Client: A phenylalanine next to the end of the target chain lies against our minibinder's fourth helix. The target is Filamentation induced by cAMP protein Fic, from Pseudomonas, and the binder has 94 residues.

Target sequence: MDGRGQLSQRRYFEFIEFMLQVCHDQVDYMIAAVDPSRLRERVIRAFRYNERLLQQGIRPESAPAIIALITQGSLPRNEIKTFTGLTPRPAIDELSRLVKLGLVESRTPKSRIVTPGLPAWFAQDVFPDLHRRFQ

Starting binder: DIKKEFLKIMNELIEEAKDVDEKFKKKARKLIKKVVEAVDESEKVEKKLSKLLKALKKLAGFKKILIRLFMRLFRHFIKEFEELEEEEEEEEEQ

In silico complex, binder last:
């Protein structure tokens, strides 16, 4: 029981070293994947062609809002609406649909700060190498 | 202090992960503690952790990406660690 299934100290350190190396390699790969021009291109392409976005009536012009949100980590709700480039009423409706889709996370409908979401279907379009390289 | 920084970053990612089983989160936190404990006893571990932290800082604004990446990494490493423990246990019985 006690001590059963525990690694020898040597195997333990070797495992930790391997784990940290793999983590580092994956983080380095991801740094390349979030290059600003590549990120922008992939998000714009997703907003143009992704069926979930099209079915919900999301405008391709909202891509800059999501790019800004991803790169900054959070934004005031009012700034995210401005990034859509829409007039106030359509911008409110667009943001509501983005929240419903999971691309924008908002604690309440009136939260002043929003954060990016990364649902699996969107991550597949924007960070395809993440799913392939690790597996 | 790289140990405190690593703990802070990883615990934040684990805590903010959604739709992840609490039993899994407990295993992930245990794994992170083992890394931190190994730093004081291995210069190789310390160097690799320092390099990882340097790289992680370049992704500081991409929290959701880091959460997704590290939850997948933890799933693999928890599985590999448990398999390795089972292998060593079998060798001890022989």

How do they fit together?

Consultant: That residue is target F134, which meets binder R72, L73 and H76. Binder helices 2, 3 and 4 also gather around a long target helix bearing F13, I16, M19, L20, C23 and V27. All structures here are modeled, and the binding effects estimated from them await experimental testing. Each variant is compared with the template, the best design so far, beginning with your starting binder.

Client: What do the binder edits L7->I and V36->T do?

Consultant: They are predicted to weaken binding greatly. Neither original residue holds a steady contact with Fic, yet the variant cannot be placed reliably on it. A disturbance within the binder's helices is possible, but the contacts do not explain the result.

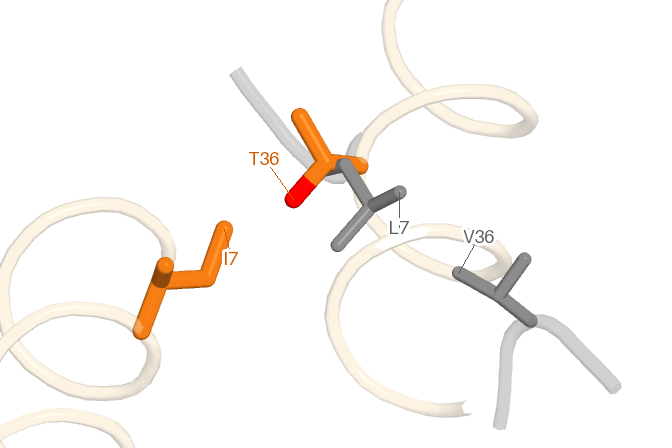
L7->I and V36->T overlaid on the template's pose, with old side chains gray, new ones orange, and no target residues (blue elsewhere) close enough to draw. The close-ups each come from a single predicted structure, whose polar contacts are dashed; only those that persist from model to model count as bonds in the text.

Client: And S50->A with E88->A?

Consultant: Predicted affinity is about the same, so the template stays. Binder E88 rests against target L7 and S8 and hydrogen-bonds to the latter's backbone. Alanine gives that up, suggesting these contacts are dispensable. Binder position 50 has no lasting contact either way.

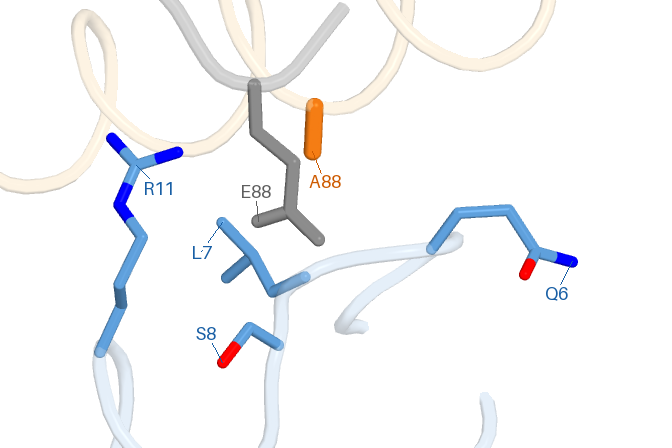
E88->A with target Q6, L7, S8 and R11.

Client: How about K18->P, L56->D and E91->R?

Consultant: The calculation strongly disfavors them, and no dependable binding arrangement emerges. In the template, binder K18 and E91 form salt bridges with target E105 and R11 respectively, while binder L56 grazes target V27. Proline removes one charge, arginine reverses the other, and aspartate puts a charge where leucine was. Any of these could contribute.

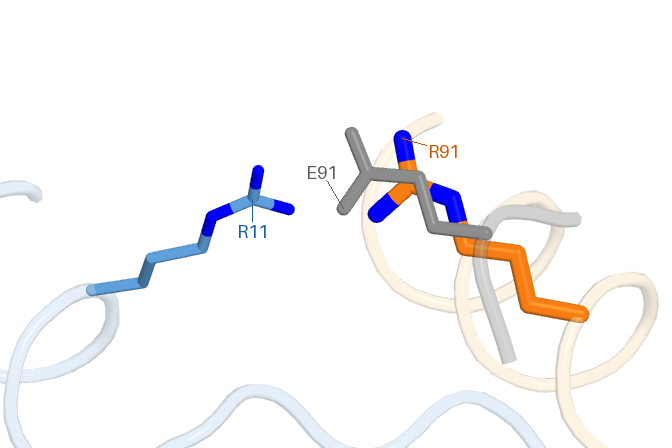
E91->R overlaid on the template's pose, with target R11.

Client: What comes of F62->Q and M71->I?

Consultant: The score is essentially unchanged. Binder F62, in a loop, lies against target V34, I70 and T71, whereas glutamine hydrogen-bonds to the backbone of the last two. Polar bonding seems able to replace aromatic packing here. Binder position 71 engages Fic in neither form.

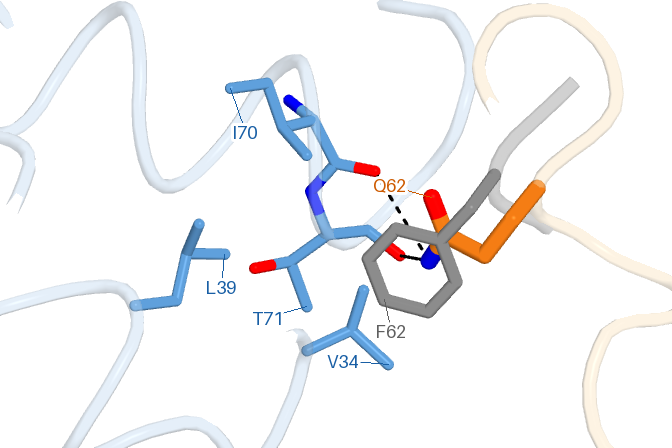
F62->Q with target V34, L39, I70 and T71.

Client: Suppose E88->A comes with I14->L and V39->A?

Consultant: This variant is expected to bind about as well as the template. Binder A88 only brushes target S8 and Y12, and the other edited positions make no steady contact. Binder H76 also loses its packing against target F134, at no evident net cost.

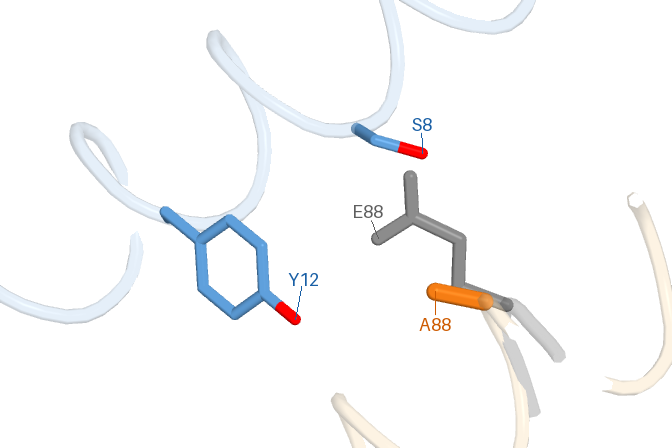
E88->A with target S8 and Y12, the old binder overlaid on the new pose.

Client: What about R72->Y and H76->F?

Consultant: The calculation has no real preference. Binder R72 hydrogen-bonds to target H131, and both original residues touch target F134. Tyrosine keeps only a glancing contact with that ring, and the new phenylalanine has no steady partner, while binder L59 gains target V27. Placing aromatics near an aromatic does not ensure that they pack.

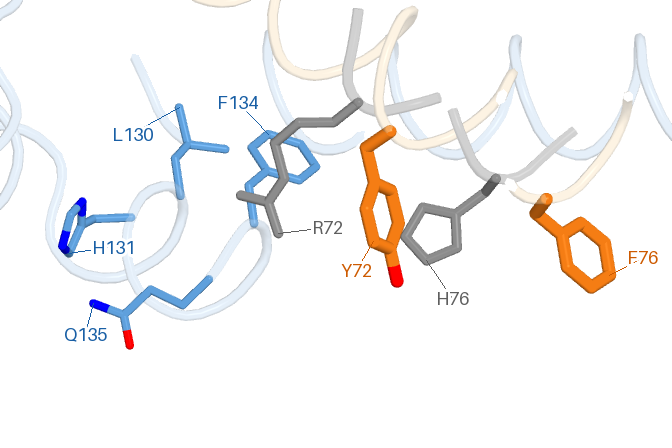
R72->Y and H76->F with target L130, H131, F134 and Q135.

Client: And L56->F with G61->P?

Consultant: Predicted binding holds level. Either side chain at binder position 56 just reaches target V27, which binder L59 now contacts. Binder G61 skims target residues 70 to 73, and proline still skims target T71 and G73. Its place at the end of helix 3 may be why proline is tolerated.

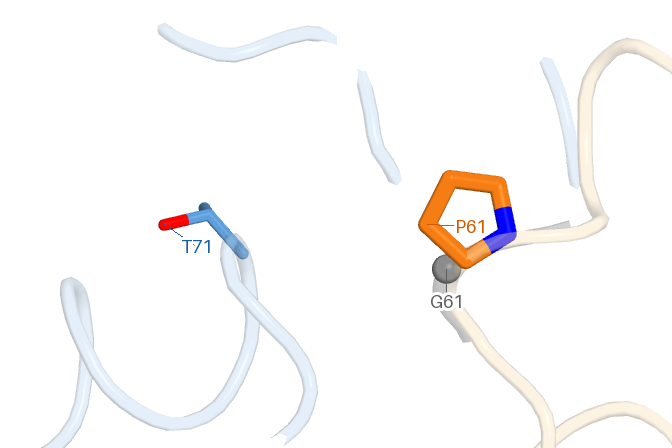
G61->P with target T71.

Client: How do R68->V, E89->G and E91->M fare?

Consultant: They roughly tie with the template by the score. Binder R68 hydrogen-bonds to the backbone of target L118 and touches target A120, while valine simply packs against that leucine. Methionine gives up the salt bridge to target R11, binder position 89 remains unengaged, and binder R72 slips off target F134. Neither polar link appears essential.

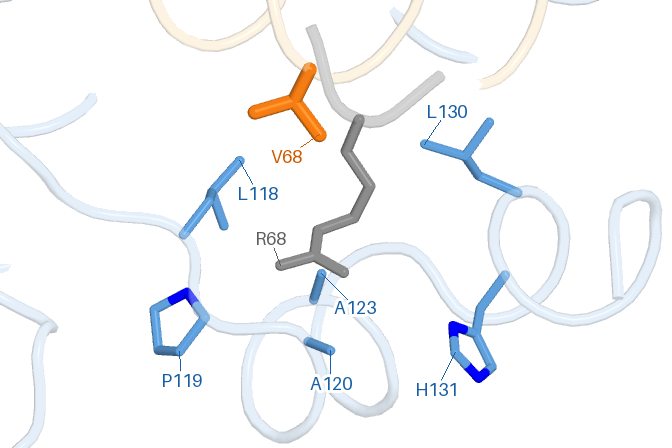
R68->V with target L118, P119, A120, A123, L130 and H131.

Client: What happens with K34->M and S42->M?

Consultant: Predicted affinity is far lower, and the binder's placement becomes uncertain. In the template, binder K34 meets target Y12 through packing and a backbone hydrogen bond, and binder S42 sits against target F13. Methionine might crowd the serine's short loop, but the two edits cannot be separated.

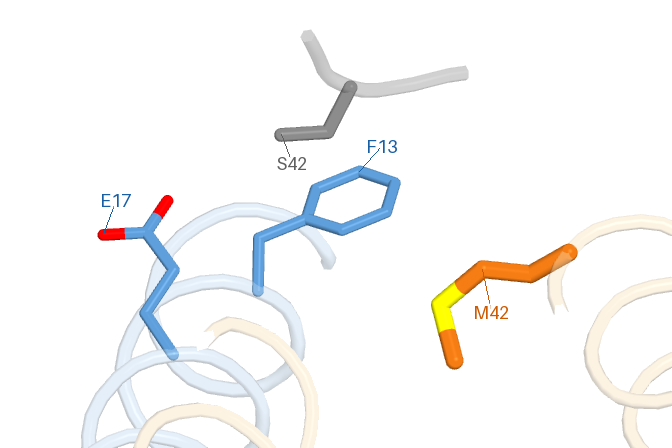
S42->M overlaid on the template's pose, with target F13 and E17.

Client: And E41->K with F70->G?

Consultant: Little change in binding is predicted. Lysine keeps binder position 41 against target F13 but drops the hydrogen bond to target Q9. Glycine removes a ring that covers target C23 and V27. New contacts from binder L59 to target V27 and binder E92 to target R4 may compensate. The starting binder is still the template.

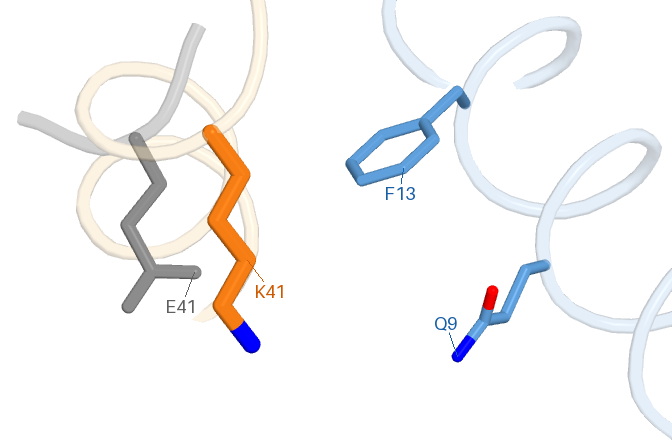
E41->K with target Q9 and F13.

Client: What does pairing F62->E with E88->A give?

Consultant: This variant is expected to be a stronger binder, and both edits enter the template. Glutamate trades the ring's packing for light contact with target I31 and V34, and alanine only grazes target S8. Elsewhere, binder L52 gains target L20 and binder L59 gains target V27, while binder H76 leaves target F134. Helix 3 may therefore sit better. The earlier ties involving E88->A point toward F62->E, though no variant isolates it.

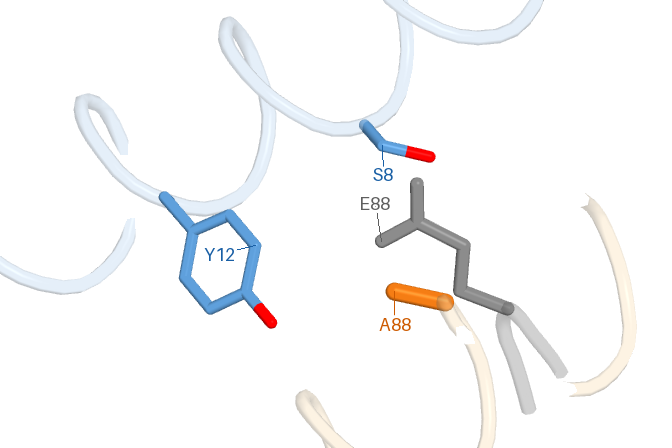
E88->A with target S8 and Y12, the old binder overlaid on the new pose.

Client: From there, what about K44->S and L73->A?

Consultant: The pair is inferior by the score and is dropped. Serine replaces binder K44's packing and salt bridge at target E17 with a hydrogen bond. Binder L73 spans target C23, Q26, R133 and F134, but alanine reaches only the last. Both shorter side chains give up interactions, and either could account for the decline.

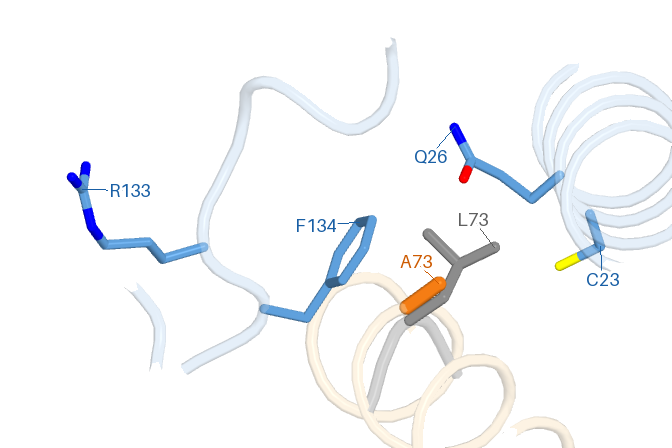
L73->A with target C23, Q26, R133 and F134.

Client: And K48->Y, L66->F and E87->Q?

Consultant: Together they are predicted to weaken binding. Tyrosine keeps binder K48's packing against target E17 and L20 but loses its hydrogen bond to target Q21. Phenylalanine retains target V34 and F127 but not M30, and glutamine reduces a salt bridge with target R11 to a hydrogen bond. These losses may add up, despite some new contacts elsewhere.

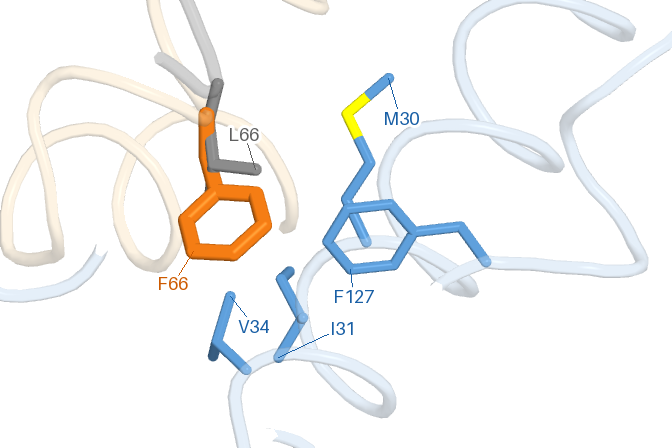
L66->F with target M30, I31, V34 and F127.

Client: What is the result for A55->D with L66->R?

Consultant: It is expected to be a much weaker binder. Binder A55 fits against target V27. Aspartate keeps that contact, reaches target I31 and hydrogen-bonds to target H24, but brings its negative charge close to target D28. Arginine keeps only V34 from the target's nonpolar M30, V34 and F127 patch. Charge repulsion and lost hydrophobic packing are both plausible causes.

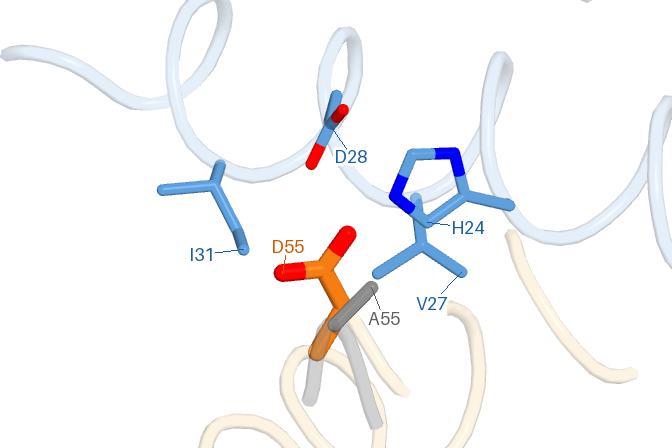
A55->D with target H24, V27, D28 and I31.

Client: How about K18->G and K63->S?

Consultant: Predicted affinity hardly moves. Glycine loses a salt bridge to target E105 and a hydrogen bond to target T115. Binder K63 lies against target I70 and T71, whereas serine only brushes target I70 and G73. Both loop lysines look expendable.

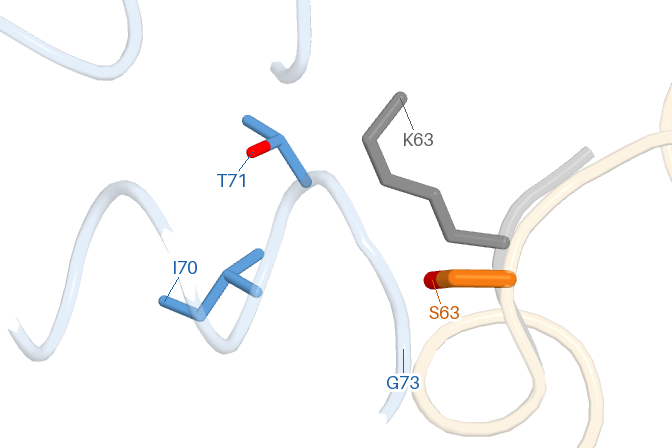
K63->S with target I70, T71 and G73.

Client: What do I9->V, N11->D and I78->V do?

Consultant: They are favored by the calculation, and all three join the template. None of these positions, in binder helices 1 and 4, holds a steady target contact before or after. An effect through the binder's own fold is conceivable, but the interface offers no explanation.

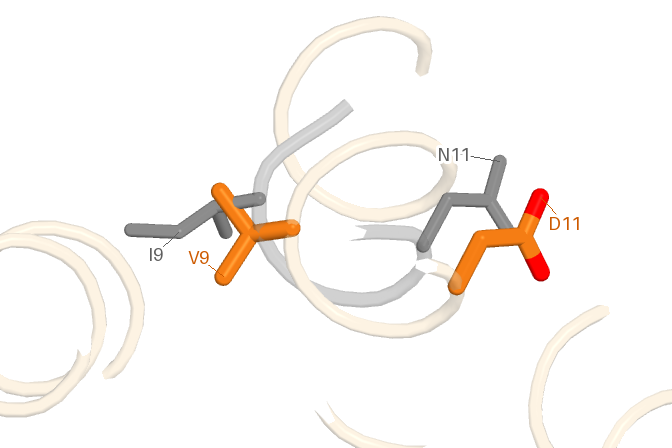
I9->V and N11->D, with no target residue close enough to draw.

Client: And L7->I with A60->L?

Consultant: The score is about even, so neither is kept. Both positions remain without a steady partner, although binder E62 now packs against target I31. Since L7->I is tolerated here, V36->T becomes the likelier suspect in the first variant, bearing in mind that the template differs.

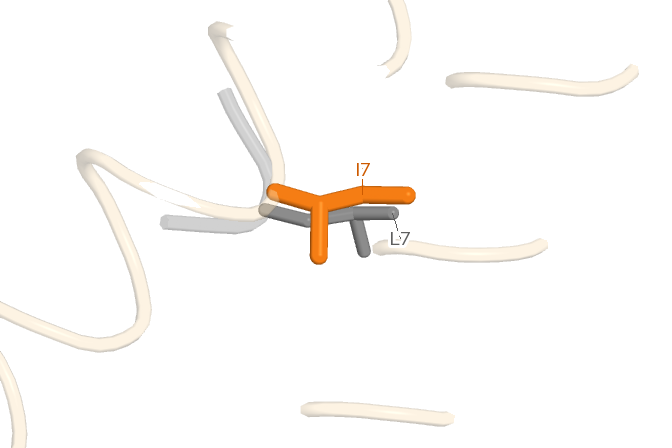
L7->I, with no target residue close enough to draw.

Client: What about V35->K and L56->W?

Consultant: That variant is far inferior by the score, with no trustworthy docked arrangement. Binder V35 nestles against target I16 and L20, a hydrophobic surface that probably suits lysine poorly. Binder position 56, which grazes target V27, accepts phenylalanine in an earlier variant, but tryptophan is larger still and could share the blame.

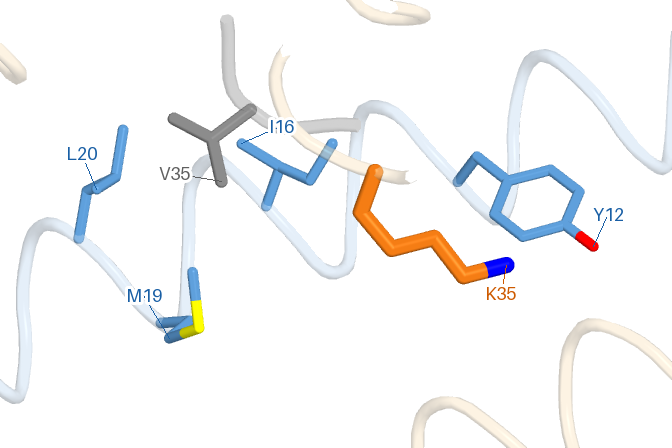
V35->K overlaid on the template's pose, with target Y12, I16, M19 and L20.

Client: And K51->H with F77->R?

Consultant: Expected binding is much the same, and the template stands. Histidine preserves the contact with target H24. Binder F77 touches target F15, F18, M19, V22, C23 and R133, while arginine keeps only the methionine. Nearby packing shifts, with binder F70 gaining target M30 and binder F74 gaining target C23, but other contacts vanish, so the tie is only partly explained.

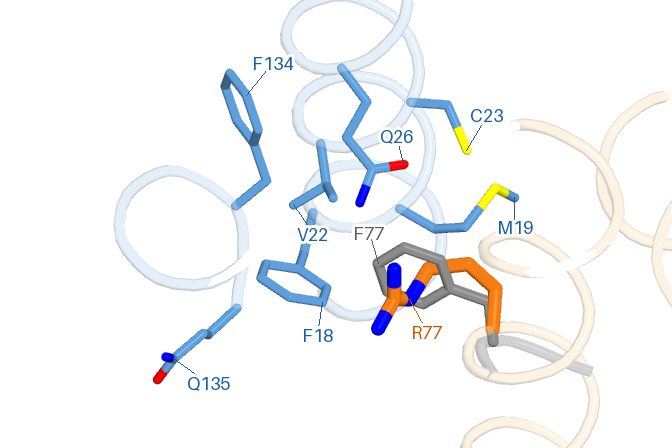
F77->R with target F18, M19, V22, C23, Q26, F134 and Q135.

Client: Which design is best overall?

Consultant: The template carrying I9->V, N11->D, F62->E, I78->V and E88->A. Its predicted affinity is far higher than the starting binder's, and its interface is modeled with confidence.

Final binder: DIKKEFLKVMDELIEEAKDVDEKFKKKARKLIKKVVEAVDESEKVEKKLSKLLKALKKLAGEKKILIRLFMRLFRHFVKEFEELEEEAEEEEEQ

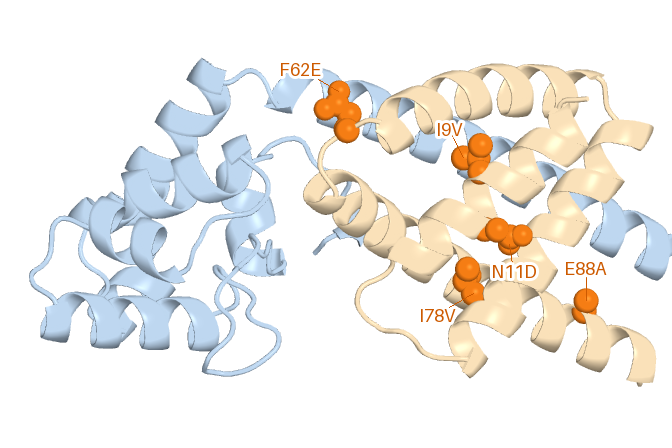
The final complex, with the target pale blue, the binder pale orange and side chains that differ from the start as orange spheres.

Client: So what does this target want from a binder?

Consultant: The predictions favor a hydrophobic lining along its long helix: binder V35, V45, L49 and L52 around target I16 and L20, and binder A55 and L59 at target V27. Leucine suits binder position 66, against target M30, V34 and F127, and position 73, which bridges target C23 and F134. Along the edges, the favored design pairs binder K44 with target E17, binder K48 with target Q21, and binder E87 with target R11.

Binder position 62 accepts a polar or acidic residue, alanine suffices at 88, and even the rings at 70 and 77 appear replaceable. The calculation disfavors variants that put charge at binder positions 35, 55, 56 or 66, shorten 44 and 73 together, or put methionine at both 34 and 42. Because edits come in groups, these preferences remain inferences. Positions away from the interface also deserve care, since edits there accompany both higher and much lower predicted affinity.